A tryptophan on a helix stands out at this site on a Nudix hydrolase from Rhodobacterales, with a leucine, a glutamine and a glutamate along the same helix and charged strands nearby. The binder is a nanobody, numbered sequentially along its chain. All structures and binding changes here are model predictions, not observations.

Target: MAALCHRGQGDAKEYLLVTSRDTGRWIIPKGWPIRGLSSNETALQEAWEEAGVTKGRASERPIGMYTYQKRRDTGLCIPVETLVYSVSVAEVADEFPEVEERTRKWVNAADAAEMVQEPELKAILRDQ

Starting nanobody: QVQLVESGGGLVQAGGSLRLSCAASRRSSSIRAMAWFRQAPGKEREFVAKIELSDGSTTYGDSVKGRFTISRDKGKNTVYLQMDSLKPEDTAVYYCAAAPIVWEGVREAFYTYWGQGTQVTVSS

Structure prediction before any mutation:
């Protein structure tokens, strides 16, 4: 599950990107299902762990999905589908679980679309 | 990392009162809510009460509503559970829990940090 975190309105609307831990490329917060949490609750939890979001509202339904290639231990690449939830952010913290491992940045939708790599994620951001 | 320490448990007669407290470590920058859960022998852990630390709003489990009161020290990450009109069925281990996220709901999966628990025994 992934969280497309946003704040502000109109021309001031911004989206929260973080760097991946493996390559340092720009992504949105994402992770595997968490036991006891629904998919949108998982997206909010990952936004806390990776980006410091302490208060927000995740959409009840996904707003889209994107696929990336994950290299397996066998050397094969497997497509991984990631559901995207919209998260309106009310509050962030400066201290959070992954603050020492990731950089976070608020950017407008056009810049966010240029900074991420996945074509379907670019399309989601361009529809914003 | 957050450490939670409960105190105030003990033995009390039915109809009596107890006050539990839970102190979070002085590293408190990421706590947004604190709660009490309880677990009776052979039963699953159940929600008792929650307080949001930003605005003081509270939520209670149906079985304790009107008898228990959760409160906080302003400016500190310390919460209290005042338990009045205690019944034998209130006998349980009471756990303090804390969440770094403002959640809508009371499920135990929302809470990241947990205390060791304190025993409350209500004799008939």
């Amino acid at each position: 599950m992934a969280a497309l975190c946003h704040r502000g309105q109109g021309d001031a609307k911004e989206y929260l990107l973080v760097t991946s831990r493996d390559t340092g490329r720009w992504i949105i917060p994402k992770g595997w299902p968490i036991r006891g949490l629904s998919s949108n609750e998982t997206a909010l939890q990952e936004a806390w762990e990776e980006a410091g979001v302490t208060k927000g509202r995740a959409s009840e339904r996904p707003i889209g999905m994107y696929t990336y290639q994950k290299r397996r231990d066998t050397g094969l690449c497997i497509p991984v589908e990631t559901l995207v939830y919209s998260v309106s952010v009310a509050e962030v913290a400066d201290e959070f679980p992954e603050v020492e491992e990731r950089t976070r940045k608020w950017v407008n939708a056009a810049d966010a679309a240029e900074m991420v790599q996945e074509p379907e994620l670019k399309a989601i951001l361009r529809d914003q | 990392q957050v450490q939670l320490v409960e105190s105030g448990g003990g033995l009390v007669q039915a109809g009596g009162s107890l006050r539990l407290s839970c102190a979070a470590s002085r590293r408190s920058s990421s706590i947004r809510a604190m709660a009490w859960f309880r677990q009776a022998p052979g039963k699953e852990r159940e929600f008792v009460a929650k307080i949001e630390l930003s605005d003081g709003s509270t939520t209670y489990g149906d079985s304790v509503k009107g008898r228990f009161t959760i409160s906080r020290d302003k400016g500190k990450n310390t919460v209290y559970l005042q338990m009045d009109s205690l019944k034998p069925e209130d006998t349980a281990v009471y756990y303090c829990a804390a969440a770094p996220i403002v959640w809508e709901g009371v499920r135990e999966a929302f809470y990241t940090y947990w205390g060791q628990g304190t025993q409350v025994t209500v004799s008939s």

Every substitution is in the nanobody, and each mutant is compared with the baseline, the best design so far.

The first mutant has threonine in place of Ser29, lysine in place of Arg107 and glycine in place of Phe110. Ser29 has no steady contact, but in CDR3, Arg107 hydrogen-bonds to the target's Gly36 backbone and pairs with its Glu41, while Phe110 rests on its Leu37 and Glu41. The mutant ranks far worse. The model cannot place it reliably, perhaps because glycine removes a packing surface and loosens the loop.

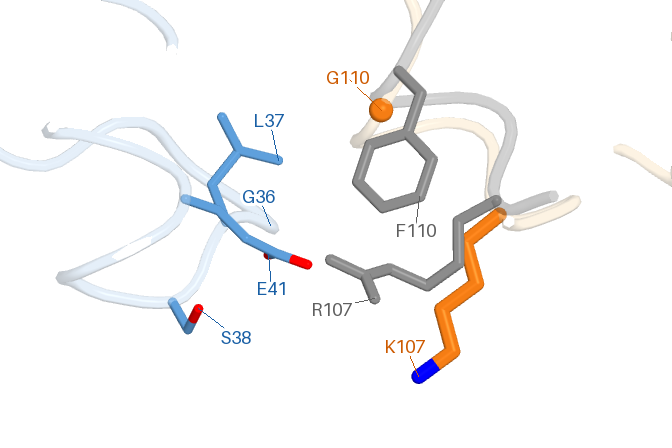
Lysine at 107 and glycine at 110 near the target's Gly36, Leu37 and Glu41, with old side chains gray, new ones orange and target residues blue. In every panel, a dashed line is a polar contact in that particular model; the text goes by what most predictions agree on, which may be fewer bonds.

Serine goes in place of Trp103, which lies against the target's Glu41 and Leu44. This is predicted to diminish binding sharply. No dependable pose emerges, suggesting that the broad ring anchors CDR3 on the helix.

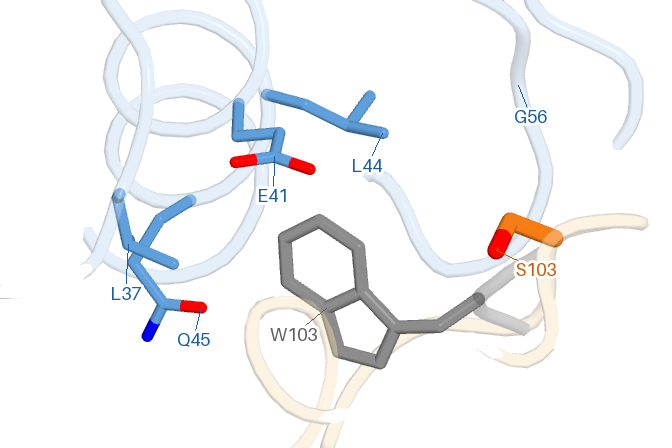
Serine in place of Trp103, near the target's Glu41 and Leu44.

Next come arginine in place of Ser54, a CDR2 residue with no lasting contact, and histidine in place of Pro100, which touches the target's Trp48. The pair ranks better and becomes the baseline. Arg54 forms a salt bridge with the target's Glu91, His100 stays against Trp48, and the binder's Glu52 now pairs with the target's Lys55. Better charge matching plausibly contributes.

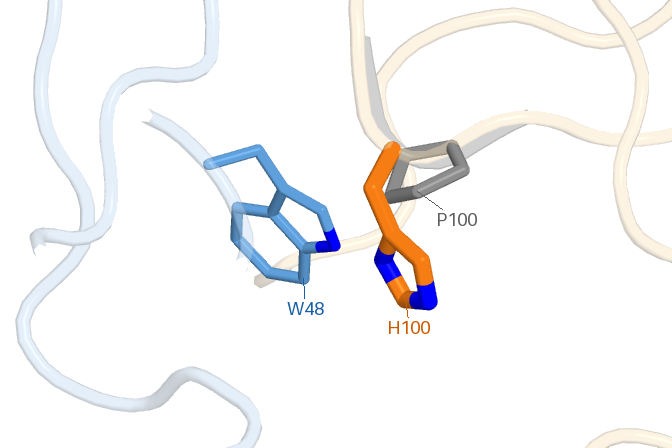
Histidine in place of Pro100, beside the target's Trp48.

Alanine in place of Ser28, which makes no steady contact, accompanies lysine in place of Arg107 and histidine in place of Phe110, both neighbors of the target's Glu41. This mutant comes out ahead in the prediction, and all three substitutions carry forward. Lys107 keeps the salt bridge and His110 hydrogen-bonds to Glu41, although contacts with the target's Gly36 backbone and Leu37 go, as does Ser30's packing on its Trp48. A polar ring may suit the carboxylate better, and lysine alone seems unlikely to explain the first mutant's result.

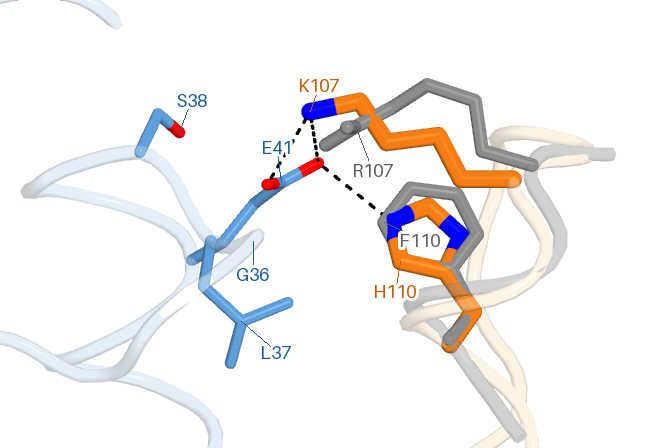
Lysine at 107 and histidine at 110, near the target's Leu37 and Glu41.

Proline returns in place of His100, against the target's Trp48. The reversion ranks lower. Proline still touches the tryptophan, so histidine has an advantage of its own, perhaps a better ring-to-ring fit or a less constrained backbone.

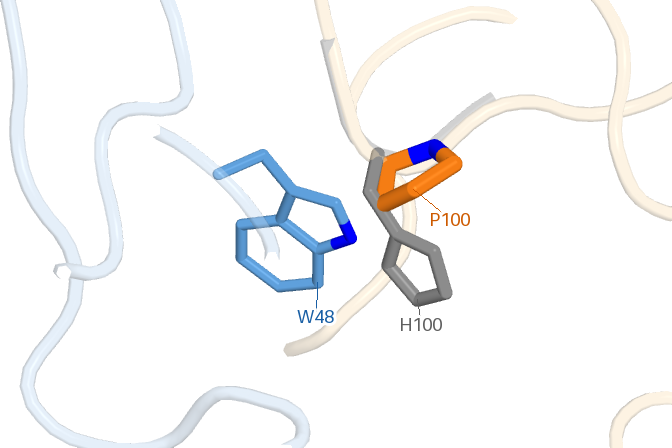
Proline in place of His100, beside the target's Trp48.

Another mutant carries alanine in place of Ser30, valine in place of Ile101 and aspartate in place of Glu104. Ser30 grazes the target's Trp48, Ile101 nestles against its Leu44, Gln45 and Trp48, and Glu104 pairs with its Arg57. The combination underperforms in silico. Ala30 makes only glancing contact and Asp104 keeps the salt bridge, but Val101 loses Gln45, so thinner packing may be the cost.

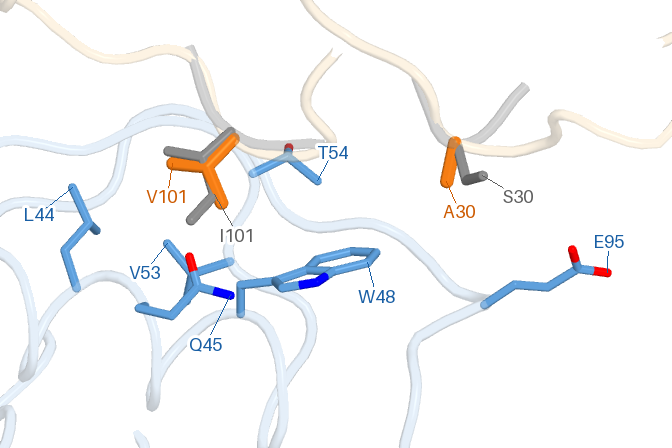
Valine at 101 and alanine at 30, near the target's Leu44, Gln45, Trp48 and Glu95.

Phenylalanine in place of Ile101 is combined with isoleucine in place of Val102 and tyrosine in place of Lys107. Ile101 sits on the target's helix, Val102 bonds backbone to backbone with its Thr54 and touches its Lys55, and Lys107 pairs with its Glu41. The result ranks much lower. The pose is too uncertain to read, though added bulk and lost charge are both candidates.

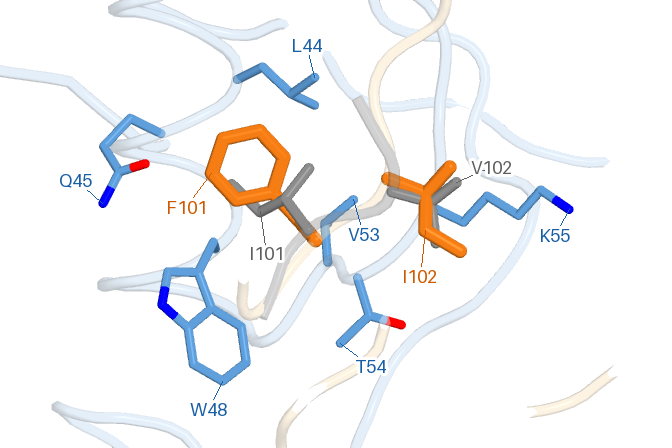
Phenylalanine at 101 and isoleucine at 102, near the target's Leu44, Trp48, Thr54 and Lys55.

Leucine alone goes in place of Ile101, the partner of the target's Leu44, Gln45 and Trp48. It comes out behind in the prediction. Leu101 trades Gln45 for the target's Thr54, and Trp103 reaches the target's Leu37. Since the isomers are equal in size, shape appears to matter.

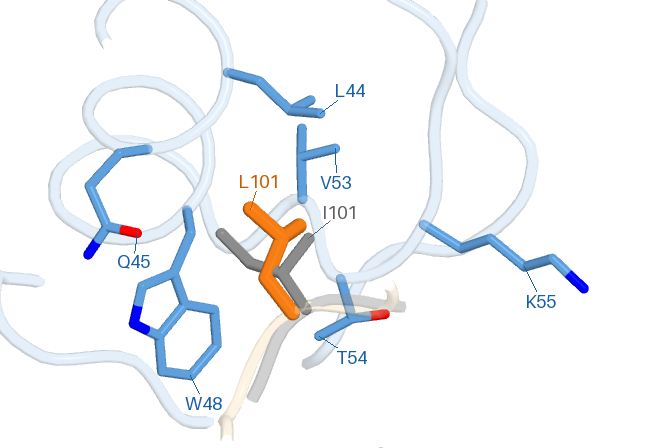
Leucine in place of Ile101, among the target's Leu44, Gln45, Trp48 and Thr54.

In CDR1, glutamate goes in place of Ala33, which has no steady contact. The substitution is predicted to boost binding and joins the baseline. Glu33 makes no steady contact either, but Glu52 now packs on the target's Lys55, while nearing its like-charged Glu91, and Glu104 packs on its Arg57. The effect may be indirect; the contacts do not settle it.

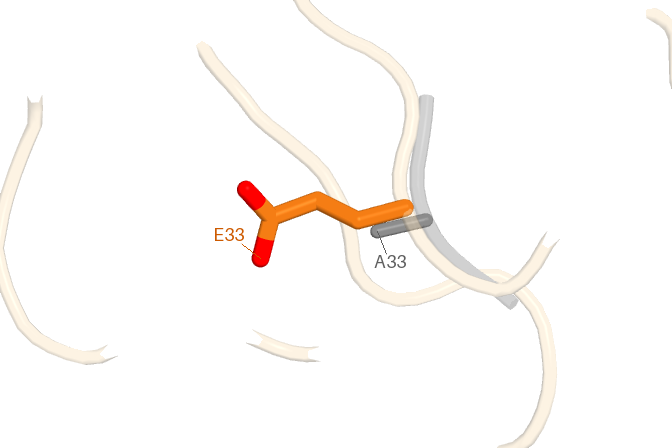
Glutamate in place of Ala33, with no target residue close enough to draw.

Leucine in place of His100, arginine in place of Lys107 and leucine in place of His110 alter the residues facing the target's Trp48 and Glu41. This design ranks far lower. Both leucines still pack, and Arg107 keeps the salt bridge and regains the target's Gly36 backbone. However, the hydrogen bond from position 110 disappears and Ile101 shifts from the target's Gln45 to its Thr54. Plain hydrocarbon may be a poor replacement for the histidines.

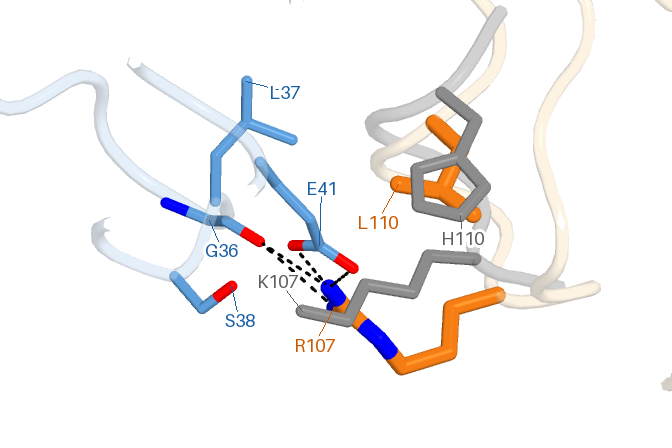
Arginine at 107 and leucine at 110, near the target's Gly36 and Glu41.

On the strand side, glycine goes in place of Arg32, tyrosine in place of Glu52 and lysine in place of Arg54. Both arginines pair with the target's Glu91, Arg32 also touches its Thr54, and Glu52 pairs with its Lys55. The mutant ranks worse. Lys54 keeps a salt bridge and Tyr52 hydrogen-bonds to Glu91, but Gly32 loses contact, and Lys55 loses its bridges to the binder's positions 52 and 55. The depleted charge network is a likely reason.

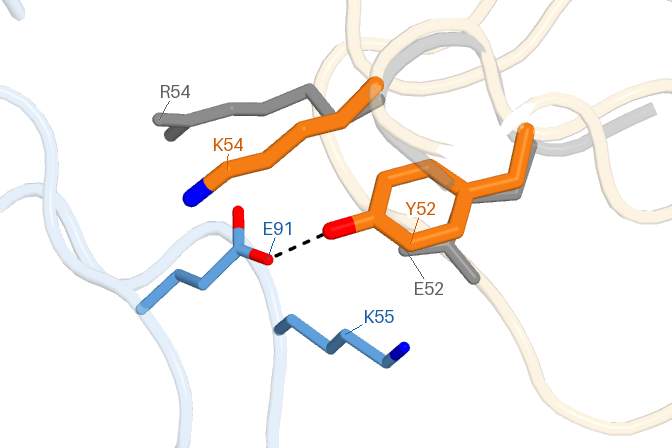
Tyrosine at 52 and lysine at 54, near the target's Lys55 and Glu91.

Phenylalanine in place of Ile101 now appears on its own, at the contact with the target's Leu44, Gln45 and Trp48. It underperforms the baseline in silico. The ring keeps Leu44 but leaves Gln45 and Trp48 for the target's Val53 through Gly56, as though too large for isoleucine's niche.

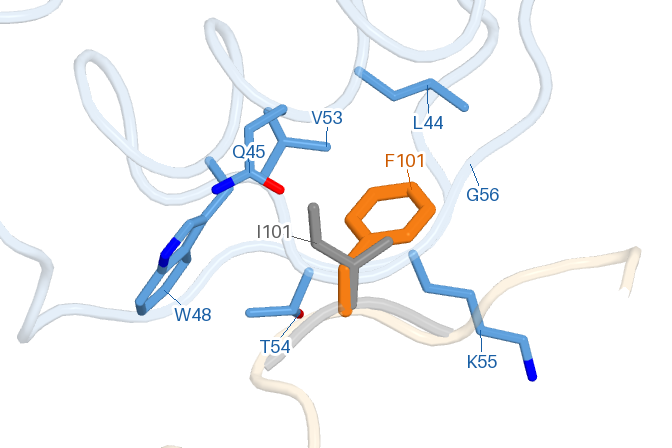
Phenylalanine in place of Ile101, near the target's Leu44, Trp48 and Val53 through Gly56.

Alanine in place of Val102, which meets the target's Thr54 and Lys55, comes with phenylalanine in place of Trp103, which covers its Glu41 and Leu44. Predicted binding diminishes greatly. The backbone bond survives and Phe103 keeps the same partners, but Ala102 loses Lys55, and Glu104 and Lys107 lose packing. Smaller side chains probably leave the loop less snug.

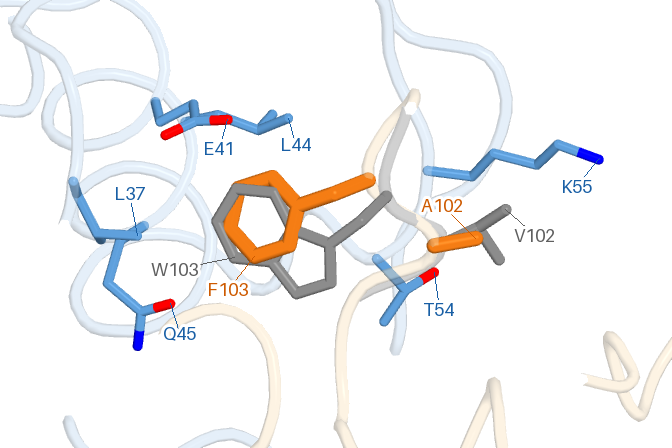
Alanine at 102 and phenylalanine at 103, near the target's Glu41, Leu44, Thr54 and Lys55.

Threonine in place of Ser30, arginine in place of Asp55 and threonine in place of Ile101 follow. Ser30 brushes the target's Trp48 and Glu95, Asp55 pairs with its Lys55, and Ile101 packs on its helix. The prediction puts this mutant behind. Thr30 packs more closely, but Thr101 retains only the target's Leu44, and Arg55 sets a positive charge beside Lys55. Either lost packing or repulsion could be responsible.

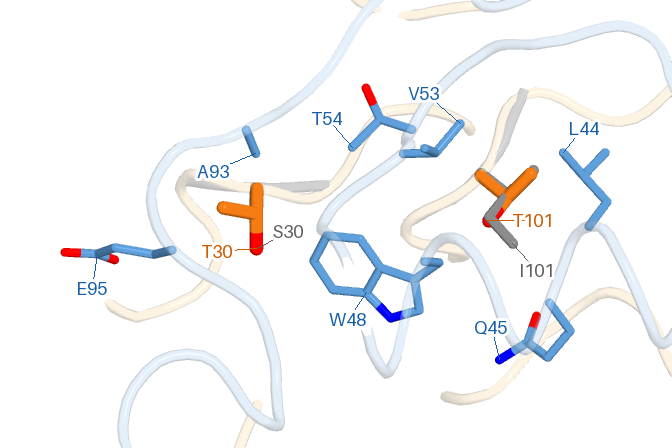
Threonines at 30 and 101, near the target's Leu44, Trp48 and Glu95.

Leucine in place of His100, beside the target's Trp48, is paired with histidine in place of Ala109, beside its Gly36. The ranking is much worse. Both contacts persist, while Ile101 again slips from the target's Gln45 to its Thr54. That shift accompanies both Leu100 mutants, though crowding at 109 could also contribute.

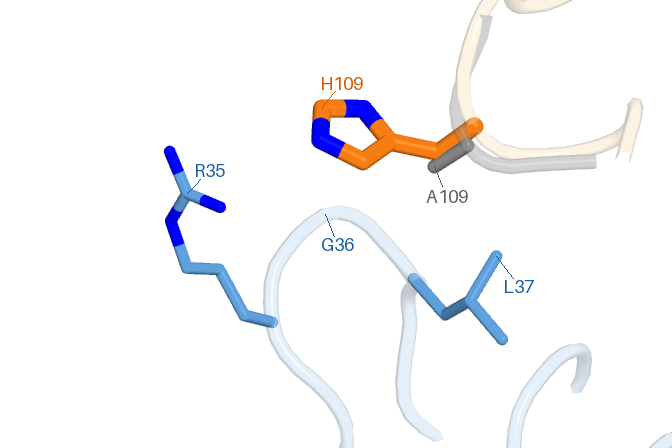
Histidine in place of Ala109, near the target's Arg35, Gly36 and Leu37.

Phenylalanine in place of His100, serine in place of Lys107 and leucine in place of Ala109 change the contacts with the target's Trp48, Glu41 and Gly36, respectively. This mutant comes out far behind in the prediction. Phe100 and Leu109 keep their partners, but Ser107 loses Glu41, and Glu52 parts from the target's Lys55. The missing salt bridges may explain some of the drop.

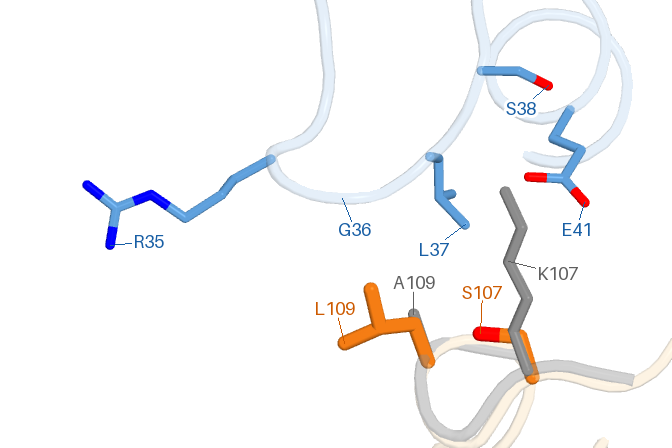
Serine at 107 and leucine at 109, near the target's Gly36 and Glu41.

The best design is the baseline carrying Ala28, Glu33, Arg54, His100, Lys107 and His110. It ranks far better than the start, with a confidently predicted interface.

Final nanobody: QVQLVESGGGLVQAGGSLRLSCAASRRASSIREMAWFRQAPGKEREFVAKIELRDGSTTYGDSVKGRFTISRDKGKNTVYLQMDSLKPEDTAVYYCAAAHIVWEGVKEAHYTYWGQGTQVTVSS

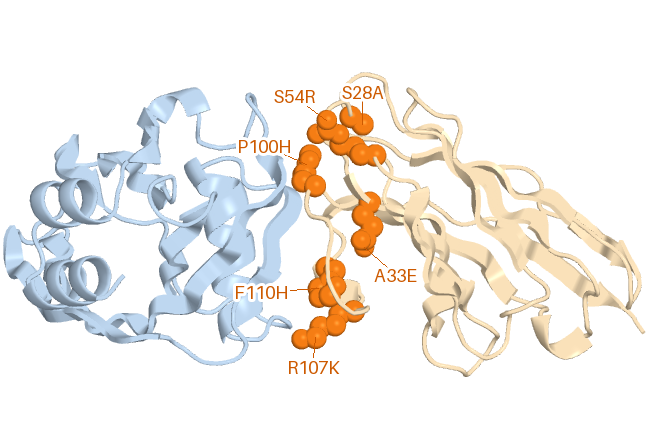
The final complex, with the target pale blue, the nanobody pale orange and side chains that differ from the start as orange spheres.

The predictions favor a closely fitted CDR3 along the target's helix: His100 on Trp48, Ile101 among Leu44, Gln45 and Trp48, and Trp103 across Glu41 and Leu44. Val102 ties the loop to the target's Thr54 backbone and covers its Lys55. Around this core they favor complementary polar groups: Lys107 and His110 for the target's Glu41, Glu104 for its Arg57, Arg32 and Arg54 for its Glu91, and Glu52 and Asp55 for its Lys55. Glutamate at 33 helps without steady contact.

The clearest things to avoid are serine at 103, proline at 100, and leucine or phenylalanine at 101. Evidence from combined substitutions also argues, less firmly, against hydrophobic replacements for the histidines, smaller residues at 101 or 102, bulk at 109, an uncharged residue at 107, and a positive charge facing the target's Lys55.